Designing a nanobody against an abortive infection family protein

The target is an abortive infection family protein from Gammaproteobacteria, possibly a single domain of it: MADADSLLVSSGAPSVIDRIHTAMHGFLKAACKEAGVILPEGATLTQTYKALRTQHPALKLLGEHDGEIGRILASFAAVLDALNTLRNHGSVAHPNDKLIEVAEGSLVVNATRTIFHYLSQKLSL

The starting nanobody, numbered sequentially like the target, is: QVQLQESGGGLVQAGGSLRLSCAASGSSFRIHIGGWYRQAPGKQREFVAISVRTYTEYAGSVKGRFTISRDNAKNTVYLQMNSLEPEDTAVYYCNVFDYYGDYWGQGTQVTVSA

Co-folded model of the target and the binder:
């Protein structure tokens, strides 16, 4: 669960959104490397996820055999796009006008943790 | 409740080395993602290094000099800091991250004298 203090309180501390973005991107890069999935230089969070999803044996077969799970996995790309946008701009509405509200920040962080948890279990070999 | 204890800071001359440790304790907590951040006086806390499974990443200013590692048996994250420079002077914070939470240590001071 995202800590409201982590989102709003510490001047000068990296936000929980920044930290979970870095962690998720690193996790996905590690998973790609371990599976032999080749990434373009500078692959974004979402590009890394899509490469993993389409090429990792454990994940590509889900799309072939279970359309509901495949649809859920495809939806994770949108969550990661949202995380990347929030990390880059600090606000959904305007980069410089508004702080993200605690509830909305918690939503994105918790959704990202759900994806991370699932992939961590699925891919732990 | 997870508790993080950093250690290994201190005063060192430029060119020297220090090894920071961050030990996690608490119920059944296991470090999945371990990282180090630092904060110099008057500056924002900044990223130093992160370890996720087999992946490591470093801030550009410390790459090649610092090495992050983990000992899963001791539930501990390490930061080996070599070729220290006065600009590395800061309070260093351990940050660990699992599926359910985000935890910070209280910090350890590293001071590098010219």
């Amino acid at each position: 669960m995202a800590d409201a203090d982590s989102l709003l309180v510490s001047s000068g501390a990296p936000s929980v959104i920044d930290r979970i973005h870095t962690a998720m991107h690193g996790f996905l890069k590690a998973a790609c490397k371990e599976a032999g999935v080749i990434l373009p230089e500078g692959a974004t969070l979402t590009q890394t996820y899509k490469a993993l999803r389409t090429q990792h044996p454990a994940l590509k077969l889900l799309g072939e055999h279970d359309g509901e799970i495949g649809r859920i996995l495809a939806s994770f790309a949108a969550v990661l796009d949202a995380l990347n946008t929030l990390r880059n701009h600090g606000s959904v509405a305007h980069p410089n006008d508004k702080l993200i509200e605690v509830a909305e920040g918690s939503l994105v962080v918790n959704a990202t943790r759900t994806i991370f948890h699932y992939l961590s279990q699925k891919l732990s070999l | 409740q997870v508790q993080l204890q950093e250690s290994g800071g201190g005063l060192v001359q430029a060119g020297g080395s220090l090894r920071l440790s961050c030990a996690a304790s608490g119920s059944s907590f296991r470090i999945h993602i371990g990282g180090w951040y630092r904060q110099a006086p008057g500056k924002q806390r900044e990223f130093v290094a992160i370890s996720v499974r087999t992946y490591t990443e470093y801030a550009g200013s410390v790459k090649g000099r610092f090495t992050i590692s983990r000992d899963n048996a001791k539930n501990t994250v390490y930061l080996q800091m070599n070729s220290l420079e006065p600009e590395d002077t800061a309070v260093y914070y351990c940050n660990v991250f699992d599926y359910y939470g985000d935890y910070w240590g209280q910090g350890t001071q590293v001071t590098v004298s010219a």

All structures and outcomes here come from computed predictions, with no affinity measured.

The first variant, Y55E, replaces a CDR2 tyrosine that rests against Gly26, Lys29 and Ala30 on a target helix. The resulting complex is predicted to be looser than that of the starting design, which remains the current lead. No reliable binding mode emerges. Glutamate might complement the target's lysine, but it probably cannot cover the exposed glycine and alanine surface as a flat ring does.

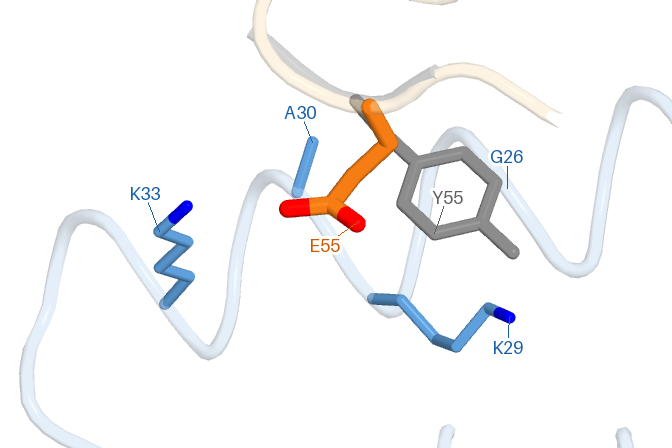
Y55E is shown near target Gly26, Lys29 and Ala30, with the old side chain gray, the new one orange and target residues blue. Dashes in these pictures mark polar contacts in a single prediction; the text follows the consensus of the predictions, so the two can differ.

T54D alters the neighboring CDR2 threonine, which hydrogen bonds to target Glu34. The prediction is a loss of affinity. Asp54 places its negative charge close to Glu34, so repulsion is a likely cause. Binder Arg53 also loses contact with target Phe27.

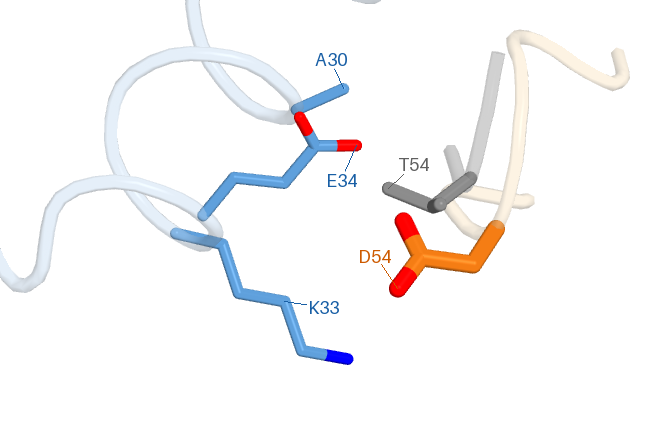
T54D is shown with target Ala30, Lys33 and Glu34.

Y55R puts a positive charge in place of the ring covering target Gly26, Lys29 and Ala30. The predicted binding outlook is strongly negative, and the variant cannot be placed with confidence. Since both charges fare poorly, losing the ring probably matters, and repulsion from Lys29 may add to arginine's penalty.

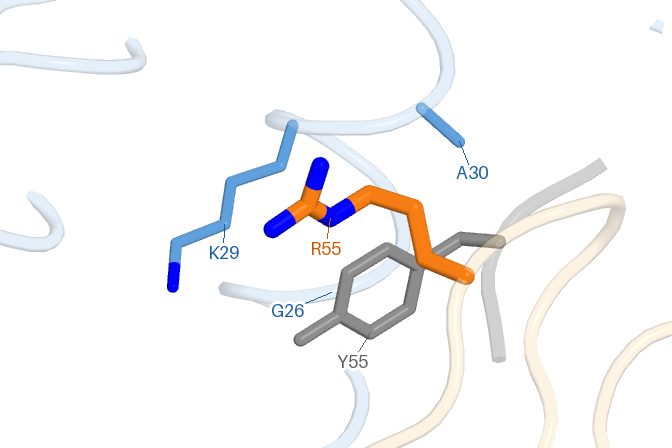
Y55R is shown with target Gly26, Lys29 and Ala30.

T54I+Y55W+Y100A changes the threonine bonded to target Glu34, the tyrosine over the Gly26 patch, and a CDR3 tyrosine whose backbone hydrogen bonds to that of target Met1. Binding is expected to decrease relative to the current lead. The modelled pose is uncertain, and the loss cannot be assigned to any one substitution.

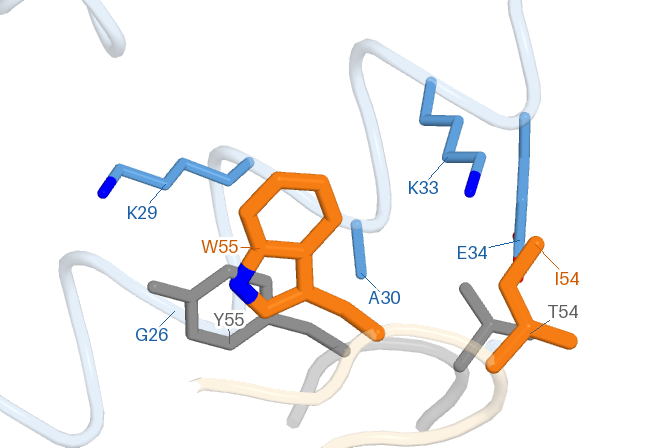
Y55W and T54I are shown with target Gly26, Lys29, Ala30 and Glu34.

Y55I offers the same patch, target Gly26 to Ala30, a branched aliphatic side chain in place of tyrosine. This complex is predicted to be looser than the current lead's, and no dependable pose is found. Hydrophobicity alone appears insufficient, suggesting that the ring's reach and flatness count.

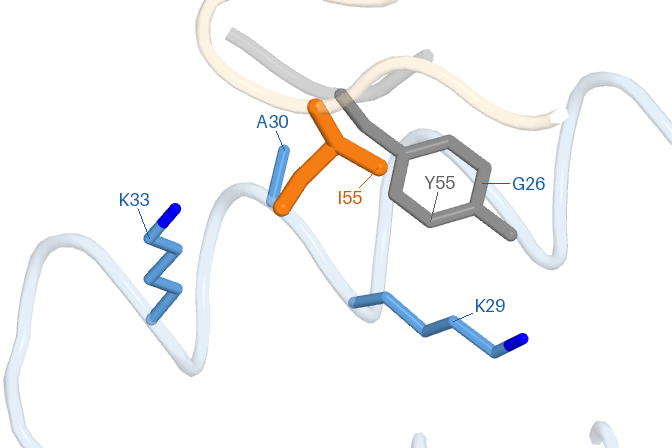
Y55I is shown with target Gly26, Lys29 and Ala30.

I33V+V52K+E57T alters CDR1 Ile33, which touches target Ala23 and Phe116, and CDR2 Val52, which touches target Gly26 and Phe27. Binder Glu57, also in CDR2, has no stable partner. A large affinity loss is predicted, with no well-defined complex. Forcing a charged lysine onto a nonpolar surface is a plausible cause, although it is not tested alone.

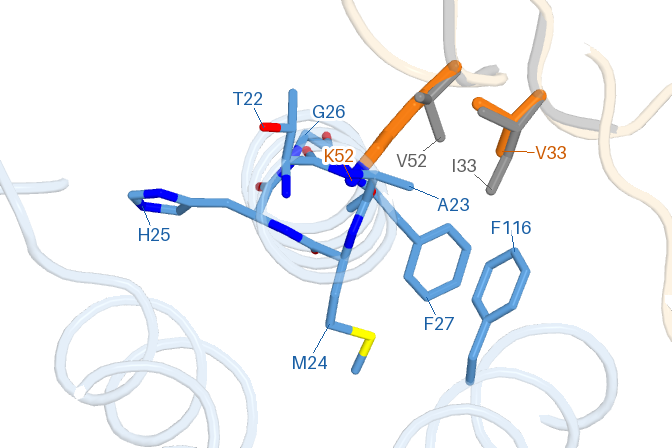
V52K and I33V, overlaid on the earlier design's pose, are shown with target Ala23, Gly26, Phe27 and Phe116.

T54V+F97H+D98E changes the binder's partner for target Glu34 and two CDR3 residues: Phe97, which lies against target Ile20 and Arg113, and Asp98, which only grazes Arg113. The computed outlook for binding is negative, and the placement is unreliable. A more polar ring beside Ile20 may contribute, but the effects cannot be separated.

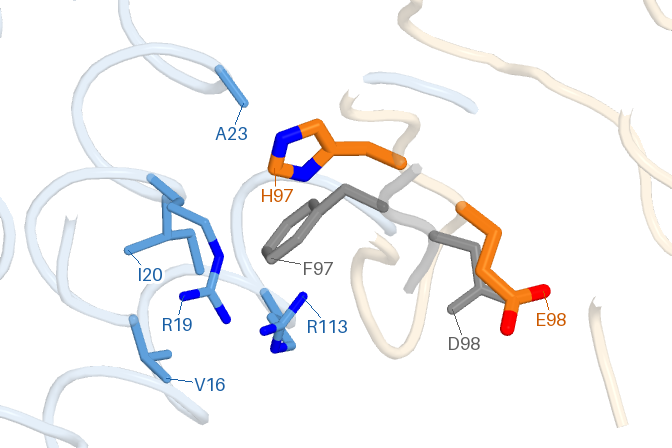
F97H and D98E are shown with target Arg19, Ile20, Ala23 and Arg113.

D102G removes the CDR3 carboxylate that forms a salt bridge with target Arg19. Binding is expected to fall sharply, and the model no longer settles on a pose. The salt bridge is probably an anchor, though glycine may also make the loop more flexible.

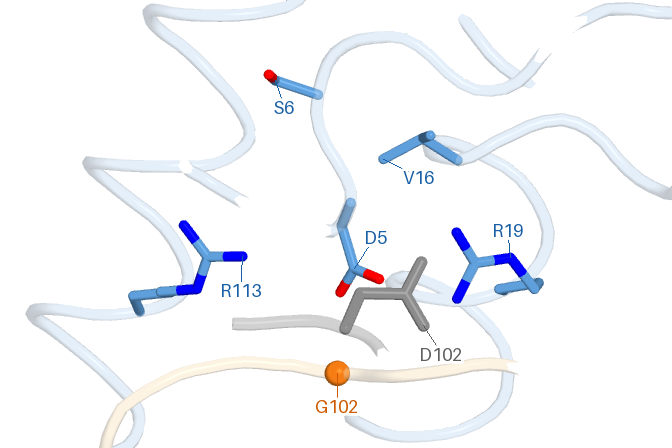
D102G is shown with target Val16, Arg19 and Arg113.

R53A shortens a CDR2 arginine that leans on target Phe27 and forms a salt bridge with target Glu34. The complex is predicted to be tighter, and this variant becomes the current lead. Ala53 merely brushes target Phe27 and Ala30, and binder Thr54 loses its hydrogen bond to Glu34. These lost contacts do not explain the gain, though removing a bulky side chain may let the loop sit more comfortably.

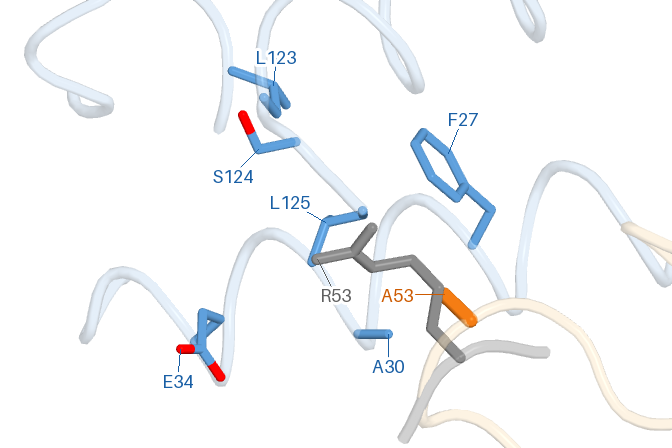
R53A is shown with target Phe27, Ala30 and Glu34.

H32K replaces a CDR1 histidine that lies against target Phe116. The prediction is a large affinity gain, so the current lead now carries R53A+H32K. Lys32 touches the same phenylalanine, leaving the size of the gain unexplained. Its flexible, positively charged side chain may simply suit the aromatic ring better.

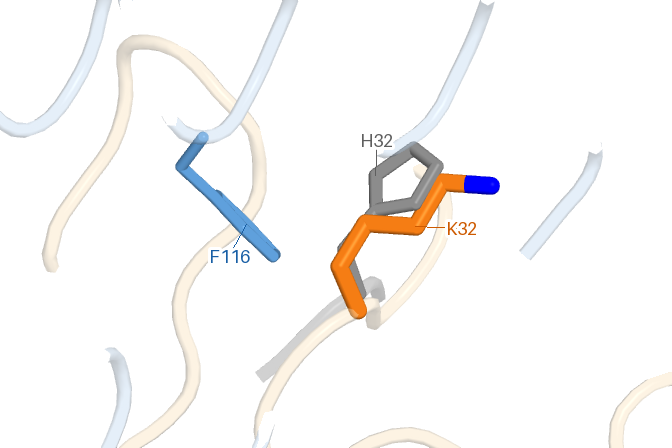
H32K is shown with target Phe116.

V52T+Y55W+N95Y changes three contacts of this lead. Binder Val52 sits among target Ala23, Gly26, Phe27 and Phe116, binder Tyr55 covers target Gly26 and Lys29, and Asn95 in CDR3 hydrogen bonds to target Arg19. The predicted outlook is strongly negative. Thr52 loses Ala23 and Phe116, Trp55 additionally reaches Ala30, and Tyr95 touches Arg19 without the hydrogen bond. Binder Lys32 gains a bond to target Ser120 while binder Tyr99 loses one. Poorer nonpolar packing and a weaker hold on Arg19 may both contribute.

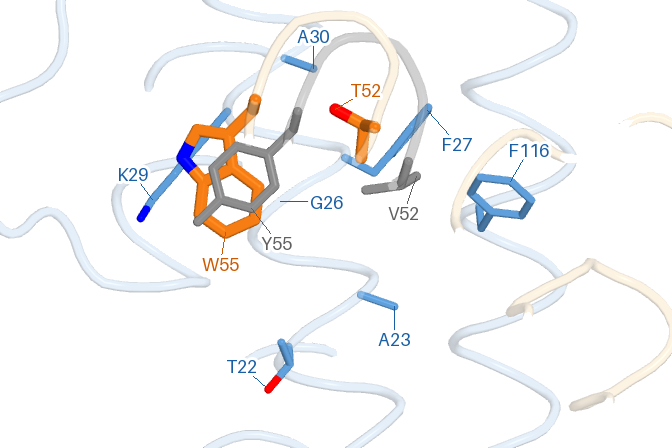
V52T and Y55W are shown with target Ala23, Gly26, Phe27, Lys29 and Phe116.

I50Q introduces an amide where a CDR2 isoleucine contacts target Thr22 and Ala23. Binding is expected to decrease relative to the current lead. Gln50 hydrogen bonds to the Thr22 backbone but loses Ala23, while binder Val52 and Tyr55 both leave target Gly26. In this setting, the new bond apparently does not repay the lost packing.

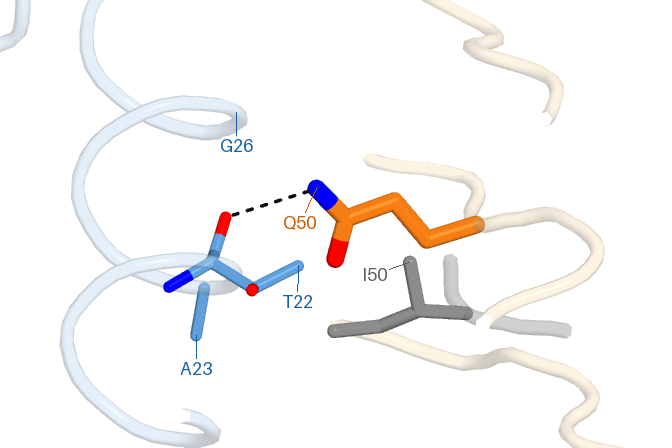
I50Q is shown with target Thr22, Ala23 and Gly26.

Y55M+D98V+Y99T replaces the ring over target Gly26 and Lys29, an aspartate that skims target Arg113 and Phe116, and CDR3 Tyr99. That tyrosine lies along target Phe116, His117 and Ser120 and hydrogen bonds to Ser120 and Gln121. The complex is predicted to be much looser, with no trustworthy pose. Removing both aromatic rings probably costs too much contact surface, though neither change is isolated.

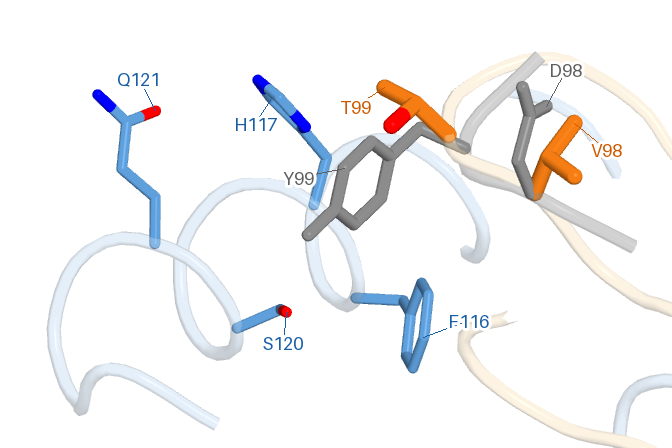
Y99T and D98V are shown with target Phe116, His117, Ser120 and Gln121.

Y55F+Y99R+Y100T removes the hydroxyl from the ring over target Gly26 and Lys29, and replaces both Tyr99, with its broad contact around target Ser120, and Tyr100, which now touches and hydrogen bonds to target His117. A large loss of affinity is predicted. Phe55 keeps its partners, but Arg99 retains only His117 and Thr100 makes no lasting contact. The CDR3 substitutions are therefore the likelier cause.

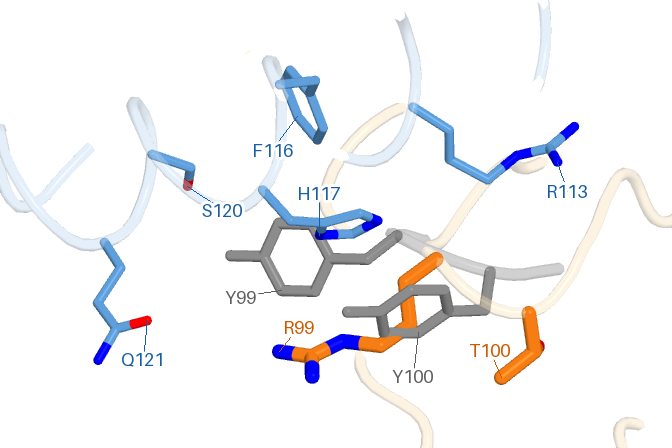
Y99R and Y100T are shown with target Arg113, Phe116, His117 and Ser120.

I33V+I50Q+Y55F changes the binder residues touching target Ala23 and Phe116, Thr22 and Ala23, and Gly26 and Lys29, respectively. The predicted outlook is positive, and all three substitutions enter the current lead. Val33 and Phe55 preserve their contacts, while Gln50 keeps Thr22 and Ala23 and hydrogen bonds to the backbone of target Arg19 and Ala23. Binder Glu57 now reaches Thr22, and binder Phe97 reaches Ala23. Because I50Q alone is predicted to weaken binding, its effect seems to depend on its neighbors. The smaller Val33 may make room, but the gain belongs to the combination.

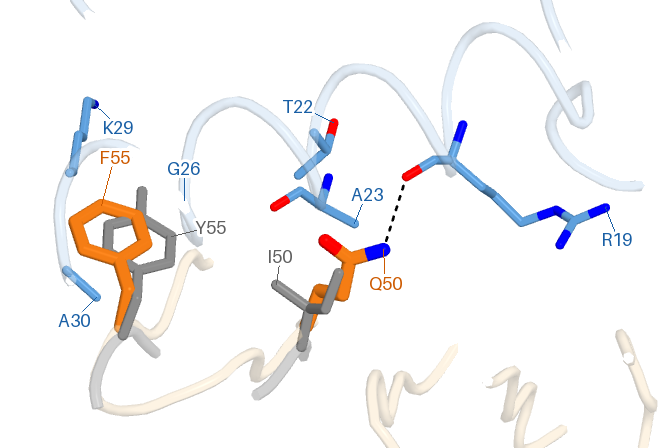
I50Q and Y55F are shown with target Arg19, Thr22, Ala23, Gly26 and Lys29.

D102I replaces the aspartate that, in this lead, forms salt bridges with both target Arg19 and Arg113. Binding is expected to drop steeply, and no credible pose remains. Glycine and isoleucine differ greatly in size and flexibility, so their shared result points to the missing negative charge.

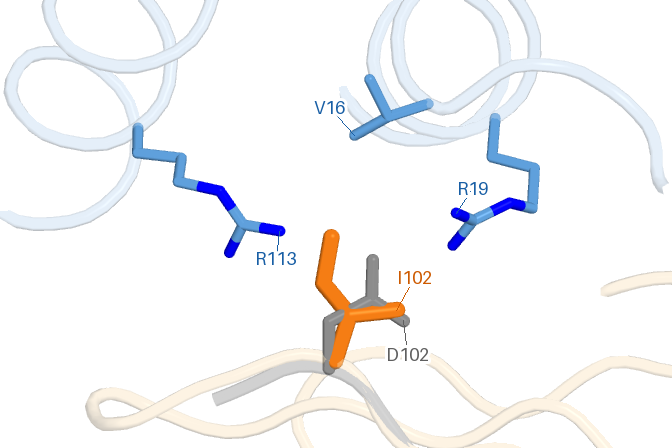
D102I, overlaid on the earlier design's pose, is shown with target Val16, Arg19 and Arg113.

F97L exchanges the CDR3 ring nestled against target Arg19, Ile20 and Ala23 for a smaller aliphatic group. The complex is predicted to be much looser than the current lead's. Leu97 makes only glancing contact with Ile20 and Ala23, and binder Gln50 trades its backbone bonds to Arg19 and Ala23 for one to target Thr22. The ring probably both fills this site and steadies the neighboring contacts.

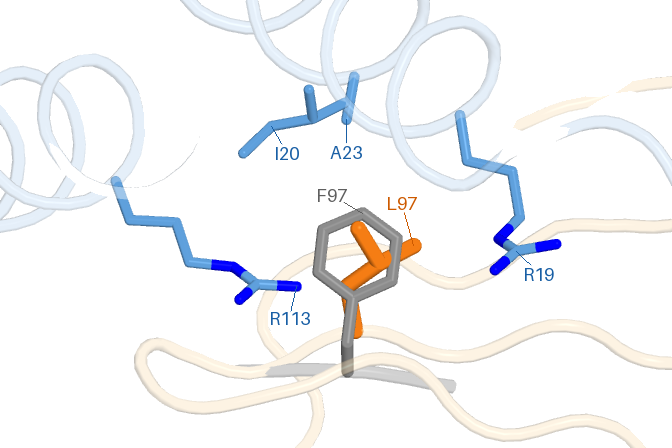
F97L is shown with target Arg19, Ile20, Ala23 and Arg113.

V33N+E57D+Y100T alters the binder's valine against target Ala23 and Phe116, its glutamate against target Thr22, and its tyrosine bonded to target His117. The prediction is a large affinity loss. Asn33 scarcely reaches Phe116, Asp57 has no consistent partner, and Thr100 loses His117. Binder Gln50 also loses its bonds to the target backbone. The shorter or more polar side chains probably weaken several parts of the interface together.

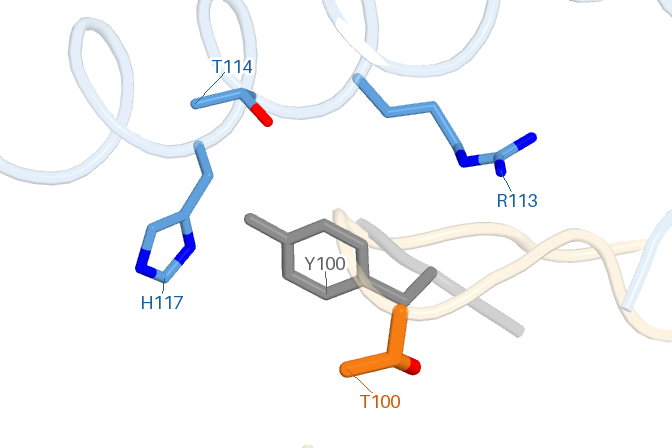
Y100T is shown with target Arg113, Thr114 and His117.

The best design overall carries H32K+I33V+I50Q+R53A+Y55F. It has a confidently modelled interface and is predicted to bind far better than the starting nanobody.

Its sequence is: QVQLQESGGGLVQAGGSLRLSCAASGSSFRIKVGGWYRQAPGKQREFVAQSVATFTEYAGSVKGRFTISRDNAKNTVYLQMNSLEPEDTAVYYCNVFDYYGDYWGQGTQVTVSA

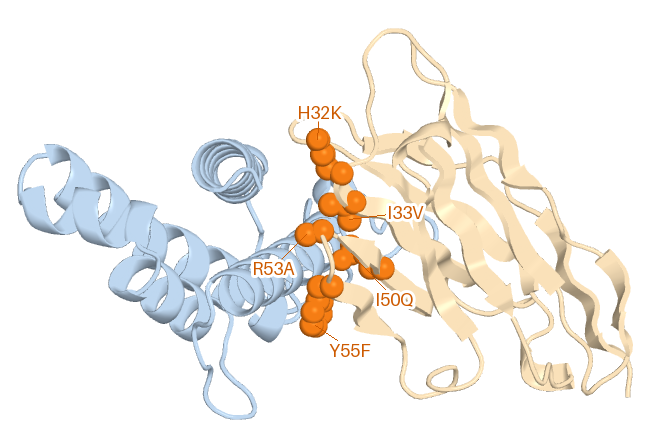
The final complex is shown with the target pale blue, the binder pale orange and the side chains that differ from the start as orange spheres.

The predictions favor a binder that covers the target's helical surfaces from Arg19 to Ala30 and from Arg113 to Ser120. Single substitutions give the clearest support for an acidic residue at binder position 102, between target Arg19 and Arg113, a phenylalanine at 97 against Ile20 and Ala23, and a flat ring at 55 over Gly26 and Lys29. They also favor lysine over histidine at 32, beside target Phe116, and alanine over arginine at 53, even at the cost of a salt bridge.

Combined variants suggest keeping small nonpolar residues at binder positions 33 and 52 against target Ala23 and Phe116, asparagine at 95 for Arg19, and tyrosines at 99 and 100 around His117. Glutamine at 50 is favored only in the company of binder Val33 and Phe55. The predictions argue against removing the charge at 102, placing an acid near target Glu34, or exchanging the contacting aromatic rings at 55, 97, 99 and 100 for smaller or charged side chains.